Designing a nanobody against a BFD domain protein

A binder for this site must recognize a helix and an adjoining loop that mix charged groups, small hydroxyl side chains and proline rings. The chemical problem is to cover the nonpolar surfaces while finding partners for the polar atoms beside them. The target is a BFD domain (2Fe-2S)-binding protein from Thermanaerovibrio acidaminovorans.

Target sequence: MRCARSGCGCGCGGGGWTSGGSPCPRCGAEGSRVHSRTVESLVTSPVPPGDYWLCTSPDCPVVYHSGDVIFTVDQVRVPVDFKAGASPRYVCYCDRITREQVLEAIRNGAVTVDDVARMTGGMRGGRCGENNPKGRCCHGDVMALISSGG

Starting nanobody: QVQLQQSGGGLVQAGGSLRLSCAASGRDFKILASGWFRQAPGKEREFVGGIRAEDGSITYADSVRGRFTISRDDAKATVYLQMNSLKPEDTAVYYCATKIRRLGNRRGKLESIWGQGTQVTVSS

A model of the two together, with the target as the first chain:
Amino acid sequence: MRCARSGCGCGCGGGGWTSGGSPCPRCGAEGSRVHSRTVESLVTSPVPPGDYWLCTSPDCPVVYHSGDVIFTVDQVRVPVDFKAGASPRYVCYCDRITREQVLEAIRNGAVTVDDVARMTGGMRGGRCGENNPKGRCCHGDVMALISSGG
Amino acid sequence: QVQLQQSGGGLVQAGGSLRLSCAASGRDFKILASGWFRQAPGKEREFVGGIRAEDGSITYADSVRGRFTISRDDAKATVYLQMNSLKPEDTAVYYCATKIRRLGNRRGKLESIWGQGTQVTVSS
Repeated sequence: MRCARSGCGCGCGGGGWTSGGSPCPRCGAEGSRVHSRTVESLVTSPVPPGDYWLCTSPDCPVVYHSGDVIFTVDQVRVPVDFKAGASPRYVCYCDRITREQVLEAIRNGAVTVDDVARMTGGMRGGRCGENNPKGRCCHGDVMALISSGG
Repeated sequence: QVQLQQSGGGLVQAGGSLRLSCAASGRDFKILASGWFRQAPGKEREFVGGIRAEDGSITYADSVRGRFTISRDDAKATVYLQMNSLKPEDTAVYYCATKIRRLGNRRGKLESIWGQGTQVTVSS
């Protein structure tokens, strides 16, 4: 697995994520599994061992949880793109490419992920598991923007 | 290679105070953050408070804000938790933790190192 052309270094497509998530202690929403490596890299405080889940609710301040352990947006060293108030809204965290930059590339004719990578200079970092709060490659997020017509 | 030694703790009456200490030792690491967690019987470990090395900012859990104070002594690589106005519900094993970046062969890796735990019991 990898985003070889962009240098993302993370999985392209699904795979690896387990669905049987734990409910968020704050909002109750079922979490998406995230590797502890991601949590350790992005949370500014020490991180207990355990299995972690991402809270995907936009209005909930919780980002990561494991049982009753929670880490909120103010404890994560980067803006979490889908959370309310995130600024800037990154699509590619390794190279700090924003949603606006991707949309601009699409307006200027980008139709593939490779086009976006070339036009923005992004998607070259290869450490998405450590830099992206979702613990995954931004390839899918870029494809979603292209598919929506930017 | 990197170890945390905790001290302090014990039995105290409600309303009392205790001070916990956590000293880091070892070589070839940089401390990025330090903090305290606690685990009451039958419960999961919970965050109590932490301090970031970069800017010294401190975060507390709501349940202890105003009663507990975190401080550090950089020369001794030690972080402290001053616990005032203790309540029976503060009874727990308290763990210090330190987020470090290892230097040398493992440059760039972040990891969390944990102390052995210290029992705090608050009697009513």

Residues are numbered sequentially along each chain, not by an antibody convention. All structures and effects on binding described here are computed, not measured in a laboratory. Each step mutates the current lead, initially the starting nanobody, and is judged against it.

Step 1. Changing A to L at position 97, in CDR3, is predicted to impair binding severely. The methyl group of A97 rests against target P46, whereas the leucine variant has no reliable bound structure. There is probably too little room beside the proline for a larger group. The lead keeps alanine.

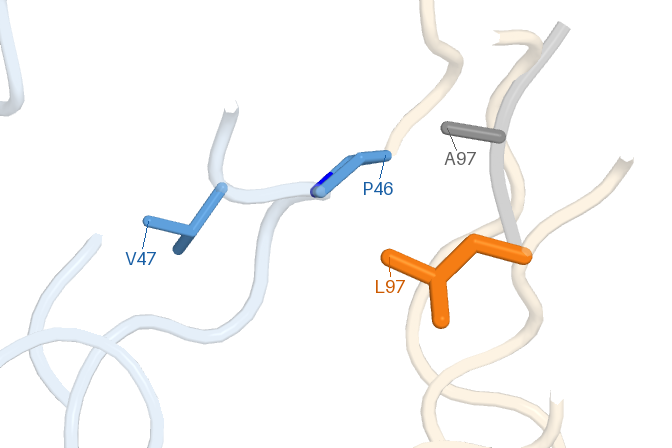
A to L at position 97 beside target P46 and V47, with the old side chain in gray, the new in orange and target residues in blue. Each close-up shows one of several predicted models, with close polar atoms joined by dashes; a bond that most other predictions lack is treated as absent in the text.

Step 2. With R to H at position 52, T to Y at 98, K to N at 99 and E to N at 111, predicted affinity is much lower. In the lead, K99 of CDR3 forms a salt bridge with target E40, hydrogen-bonds to the backbone of target E40 and S45, and lies against S45 and P46. Asparagine lacks both its reach and its charge. That is a plausible cause, but the mutations cannot be separated, and the rejected variant gives no dependable complex.

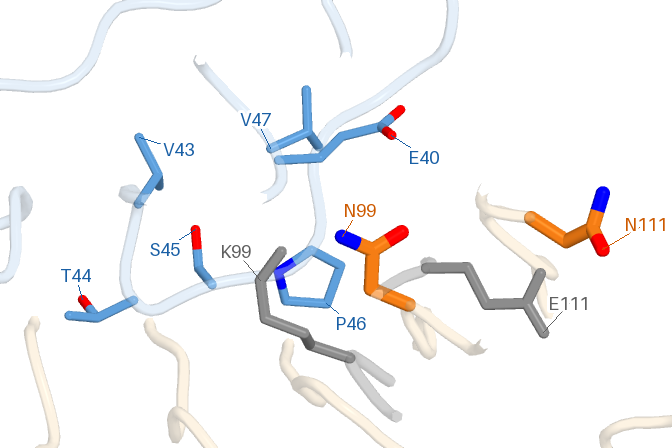
K to N at position 99 and E to N at 111, with target E40 and V43 through V47.

Step 3. Combining R to S at position 52, T to I at 98, K to H at 99 and S to Y at 112 is expected to reduce affinity greatly. S112 of CDR3 normally touches target P46 and hydrogen-bonds to target E40 and the V47 backbone. Tyrosine carries its hydroxyl much farther out, and histidine is a short substitute for lysine. Either may explain why the docking becomes uncertain. The lead stands.

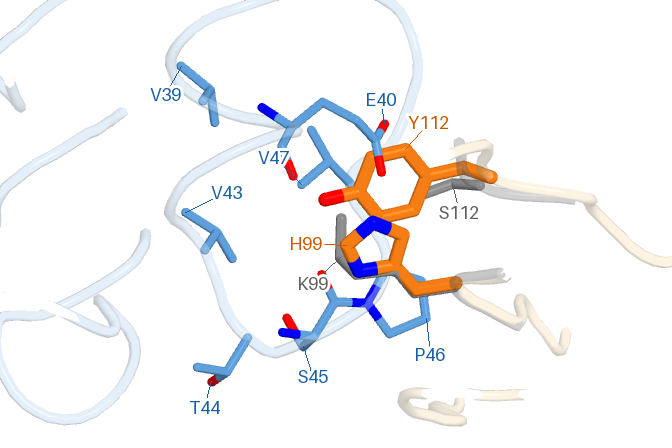
K to H at position 99 and S to Y at 112, overlaid on the lead's pose near target E40 and P46.

Step 4. For R to N at position 52, K to F at 99, K to H at 109 and L to A at 110, predicted binding is sharply reduced. The lead's K109 and L110 only graze the target, so suspicion falls more on phenylalanine, which can supply none of the polar bonds of K99. No trustworthy complex emerges to test this, and the set is dropped.

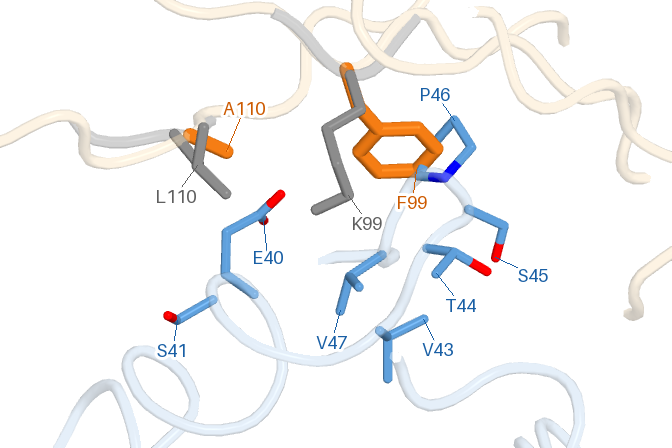
K to F at position 99 and L to A at 110, overlaid on the lead's pose near target E40, S41 and P46.

Step 5. Mutating R to F at position 52 and L to F at 110 is predicted to impair binding. R52, in CDR2, lies against target T44, while L110 brushes target E40 and S41. The doubly aromatic variant cannot be placed with confidence, and the old contacts do not reveal which ring is responsible. Neither is kept.

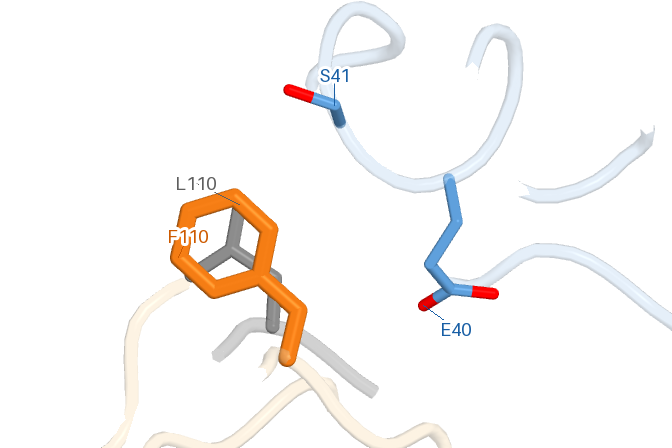
L to F at position 110, with target E40 and S41.

Step 6. Predicted affinity is far lower with A to S at position 33, G to H at 35, K to T at 99 and S to T at 112. A33 and G35 of CDR1 sit at the edge of contact with target P46, where histidine adds considerable bulk. Threonine preserves the hydroxyl at 112 but removes the charge at 99. The binding mode is unresolved, no single mutation can be blamed, and all are set aside.

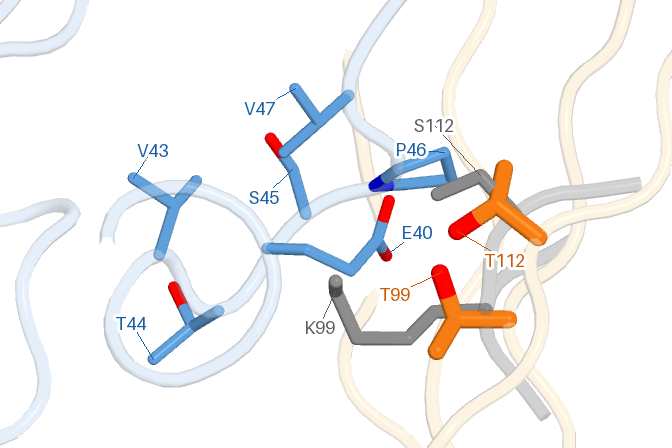
K to T at position 99 and S to T at 112, overlaid on the lead's pose near target E40 and P46.

Step 7. The set R to S at position 52, K to N at 99, K to M at 109 and S to K at 112 is expected to reduce affinity substantially. Both K99 and S112 bond to target E40 in the lead. A lysine at 112 evidently fails to rescue this combination, which has no convincing bound arrangement; the charge may need a particular position. The lead is retained.

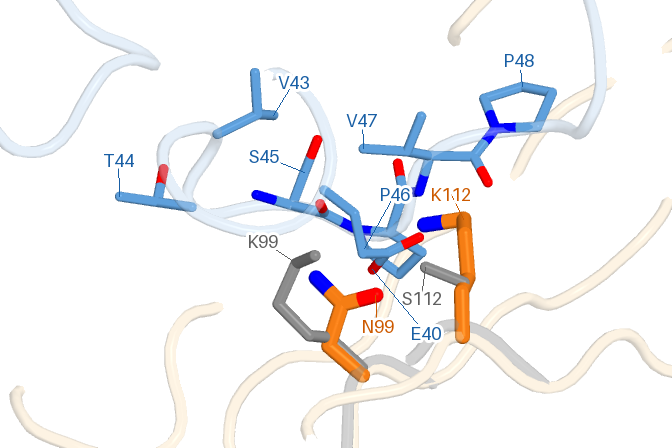
K to N at position 99 and S to K at 112, overlaid on the lead's pose near target E40 and V47.

Step 8. On its own, S to F at position 112 is predicted to impair binding severely, and it is discarded. Phenylalanine cannot reproduce the serine's side-chain hydrogen bonding, and its ring probably crowds target P46. With no reliable complex, lost polarity and added bulk both remain possible causes.

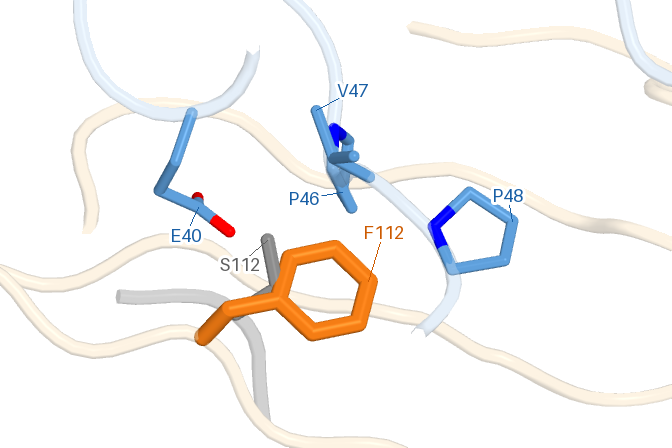
S to F at position 112, overlaid on the lead's pose near target E40, P46 and V47.

Step 9. With S to D at position 112, predicted binding is improved. D112 keeps the contact with target P46 and the hydrogen bond to the V47 backbone, but sets a negative charge near target E40. Binder K99 loses its salt bridge, and R52 leaves target T44. In exchange, A33 settles against target S45, K99 bonds to the target V43 backbone, and L110 forms a backbone-to-backbone hydrogen bond with target S41. This resettling may outweigh the repulsion. The variant becomes the current lead.

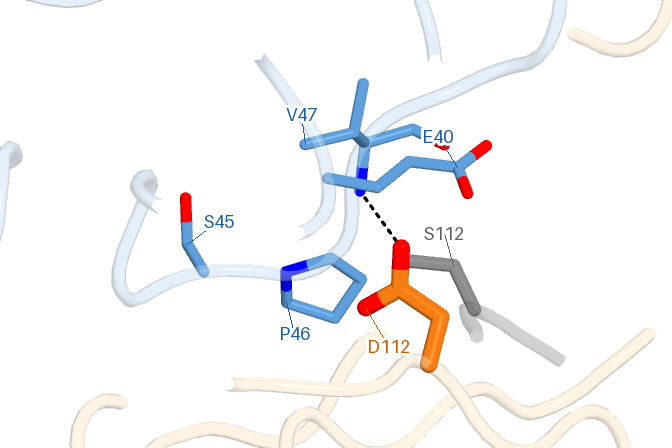
S to D at position 112, with target E40, S45, P46 and V47.

Step 10. T to W at position 98 together with D to L at 112 gives a much lower predicted affinity. Tryptophan enlarges a residue that scarcely reaches target P46, and leucine removes the polar group beside the target V47 backbone. The complex is too uncertain to interpret, although the result fits a preference for small polar residues at 112. D112 stays.

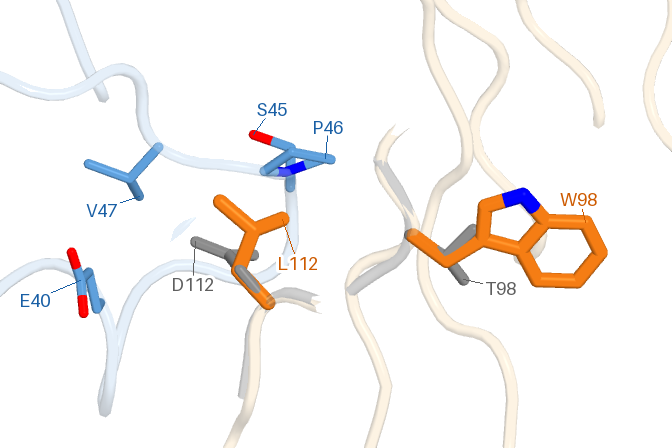
D to L at position 112 and T to W at 98, overlaid on the lead's pose near target E40, P46 and V47.

Step 11. Pairing L to Y at position 110 with D to T at 112 is expected to enhance affinity. T112 replaces the repulsion with hydrogen bonds to target E40 while keeping the P46 and V47 contacts, and the salt bridge from binder K99 returns. Like leucine, Y110 lies against target S41, T44 and R77, though the backbone bond to S41 disappears. The credit cannot be divided, and both mutations enter the current lead.

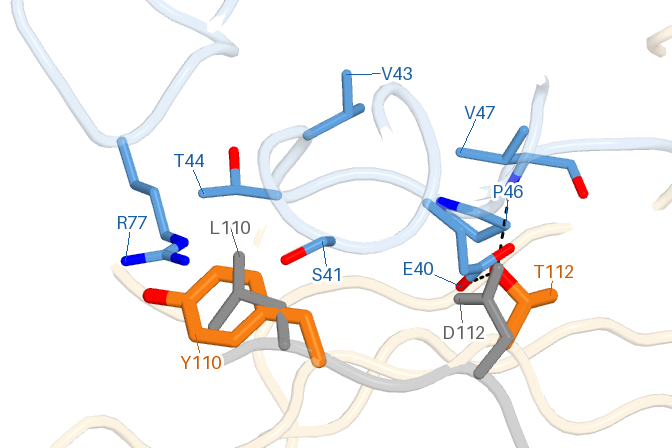
L to Y at position 110 and D to T at 112, with target E40, S41, P46 and R77.

Step 12. Y to N at position 110 lowers predicted affinity. Where the ring covers target S41, T44 and R77, the short amide makes only glancing contacts. The lost packing surface probably accounts for the difference, and tyrosine remains.

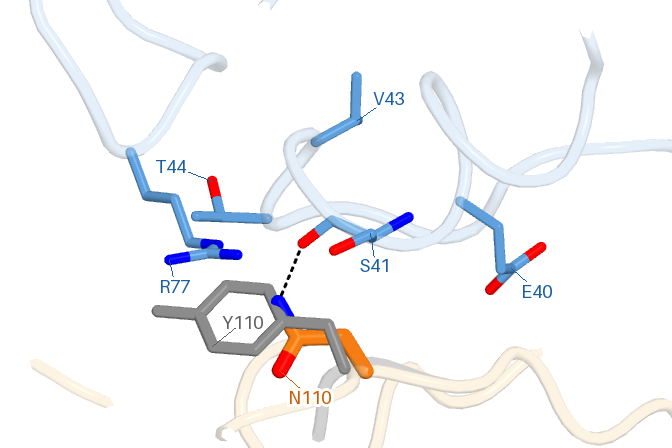
Y to N at position 110, with target S41, T44 and R77.

Step 13. Predicted binding is improved by I to V at position 100, R to L at 102, N to G at 105 and E to K at 111, all in CDR3. Positions 100, 102 and 105 make no lasting target contact before or after. Position 111 only skims target E40, though a positive charge may suit that neighborhood. Binder Y110 loses its contact with target T44. The contacts do not explain the gain, and all four mutations pass into the current lead.

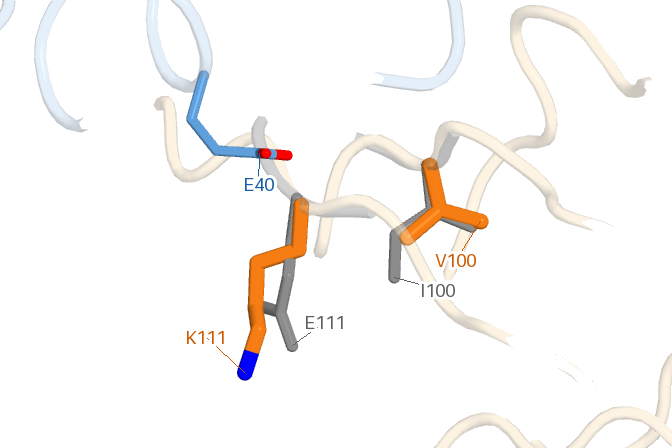
E to K at position 111 and I to V at 100, with target E40.

Step 14. Introducing A to Y at position 33, S to Y at 34, K to Y at 99 and Y to L at 110 is predicted to impair binding heavily. The new rings may crowd target S45 and P46, and Y99 cannot form the salt bridge to target E40. No credible complex is found, and the lead is unchanged.

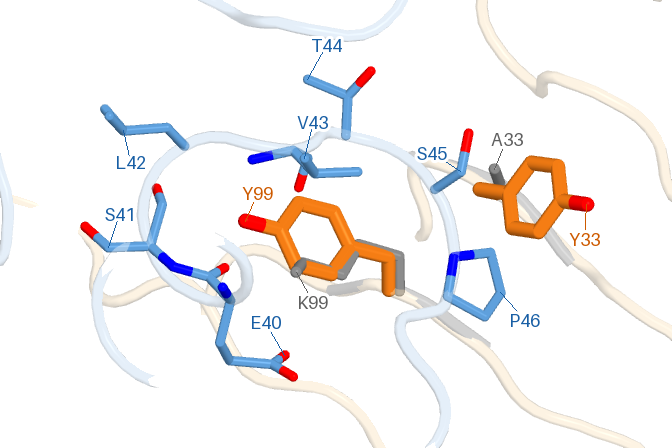
K to Y at position 99 and A to Y at 33, overlaid on the lead's pose near target E40 through P46.

Step 15. With just A to L at position 33 and K to Y at 99, predicted affinity is again far lower. A33 and K99 both lie against target S45, so extra bulk, lost charge or both could explain the absence of a well-defined complex. Both original residues stay.

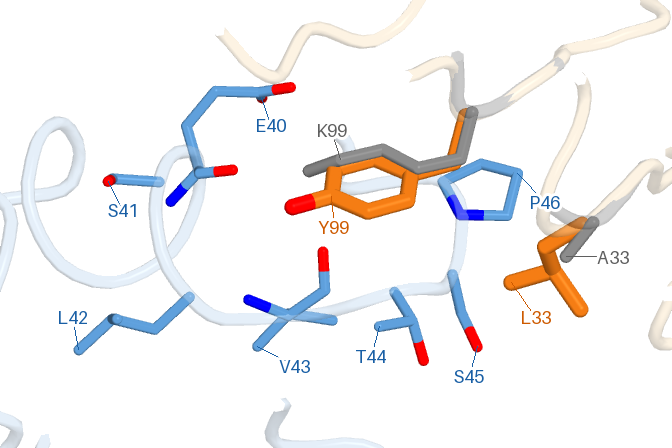
K to Y at position 99 and A to L at 33, overlaid on the lead's pose near target E40 through P46.

Step 16. After S to T at position 34 and T to S at 98, predicted binding is essentially unchanged. Both positions retain a hydroxyl and remain marginal to target P46. A salt bridge between binder K109 and target E130 disappears, suggesting that it contributes little. The pair is not adopted.

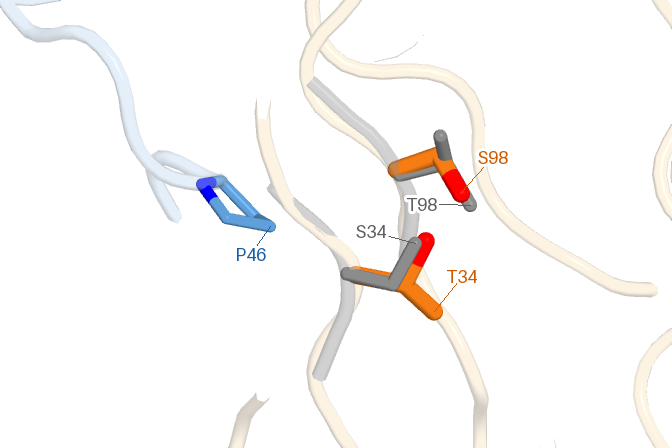
S to T at position 34 and T to S at 98, with target P46.

Step 17. Y to D at position 110 is expected to reduce affinity. D110 gains a salt bridge with target R77 but gives up the ring's packing against S41 and R77, and binder R101 now approaches the like-charged R77. The ion pair apparently does not repay these costs, so Y110 is kept.

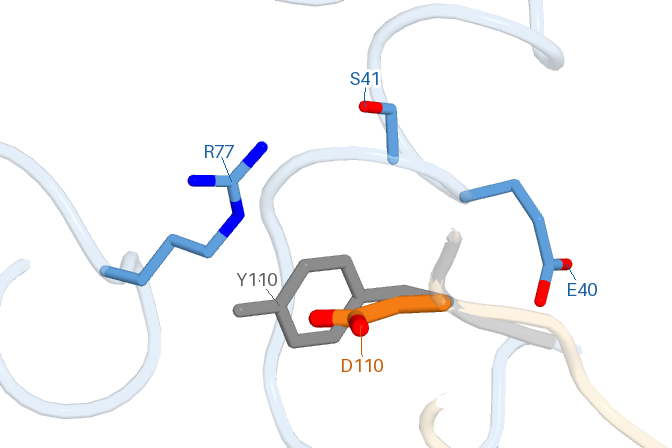
Y to D at position 110, with target E40, S41 and R77.

The best design is the lead from step 13, carrying V100, L102, G105, Y110, K111 and T112. Its interface is modelled with confidence, and its predicted affinity is much higher than that of the starting nanobody.

Final sequence: QVQLQQSGGGLVQAGGSLRLSCAASGRDFKILASGWFRQAPGKEREFVGGIRAEDGSITYADSVRGRFTISRDDAKATVYLQMNSLKPEDTAVYYCATKVRLLGGRRGKYKTIWGQGTQVTVSS

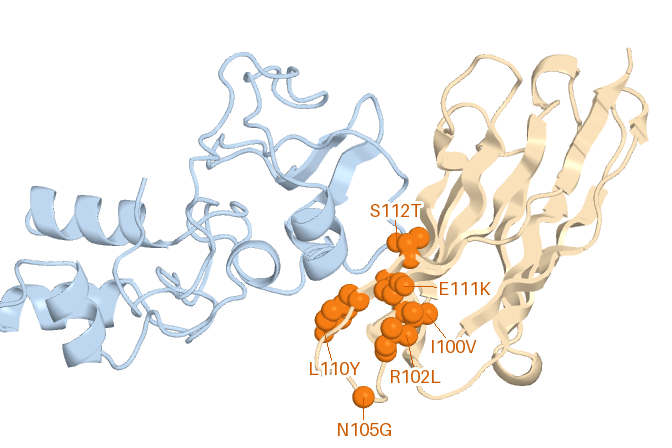
The final complex, with the target in pale blue, the nanobody in pale orange and side chains that differ from the start as orange spheres.

The predictions favor a binder that fits closely around target residues 40 to 49. Framework F37 and W114 provide aromatic surfaces for the target's prolines, while small A97 and A33 meet target P46 and S45. Lysine is favored at 99, where it reaches target E40 and nearby backbone; every variant lacking it fares much worse, though it is never mutated alone. Position 112 suits a small polar side chain, with threonine in the best design. Position 110 prefers a broad surface, such as tyrosine, against target S41 and R77. Salt bridges from binder R52 to target D74 and from K109 to target E130 complete the interface. The predictions argue against bulk at 97 or 112, removing the lysine at 99, and trading the packing at 110 for a short polar group, even one that forms a salt bridge.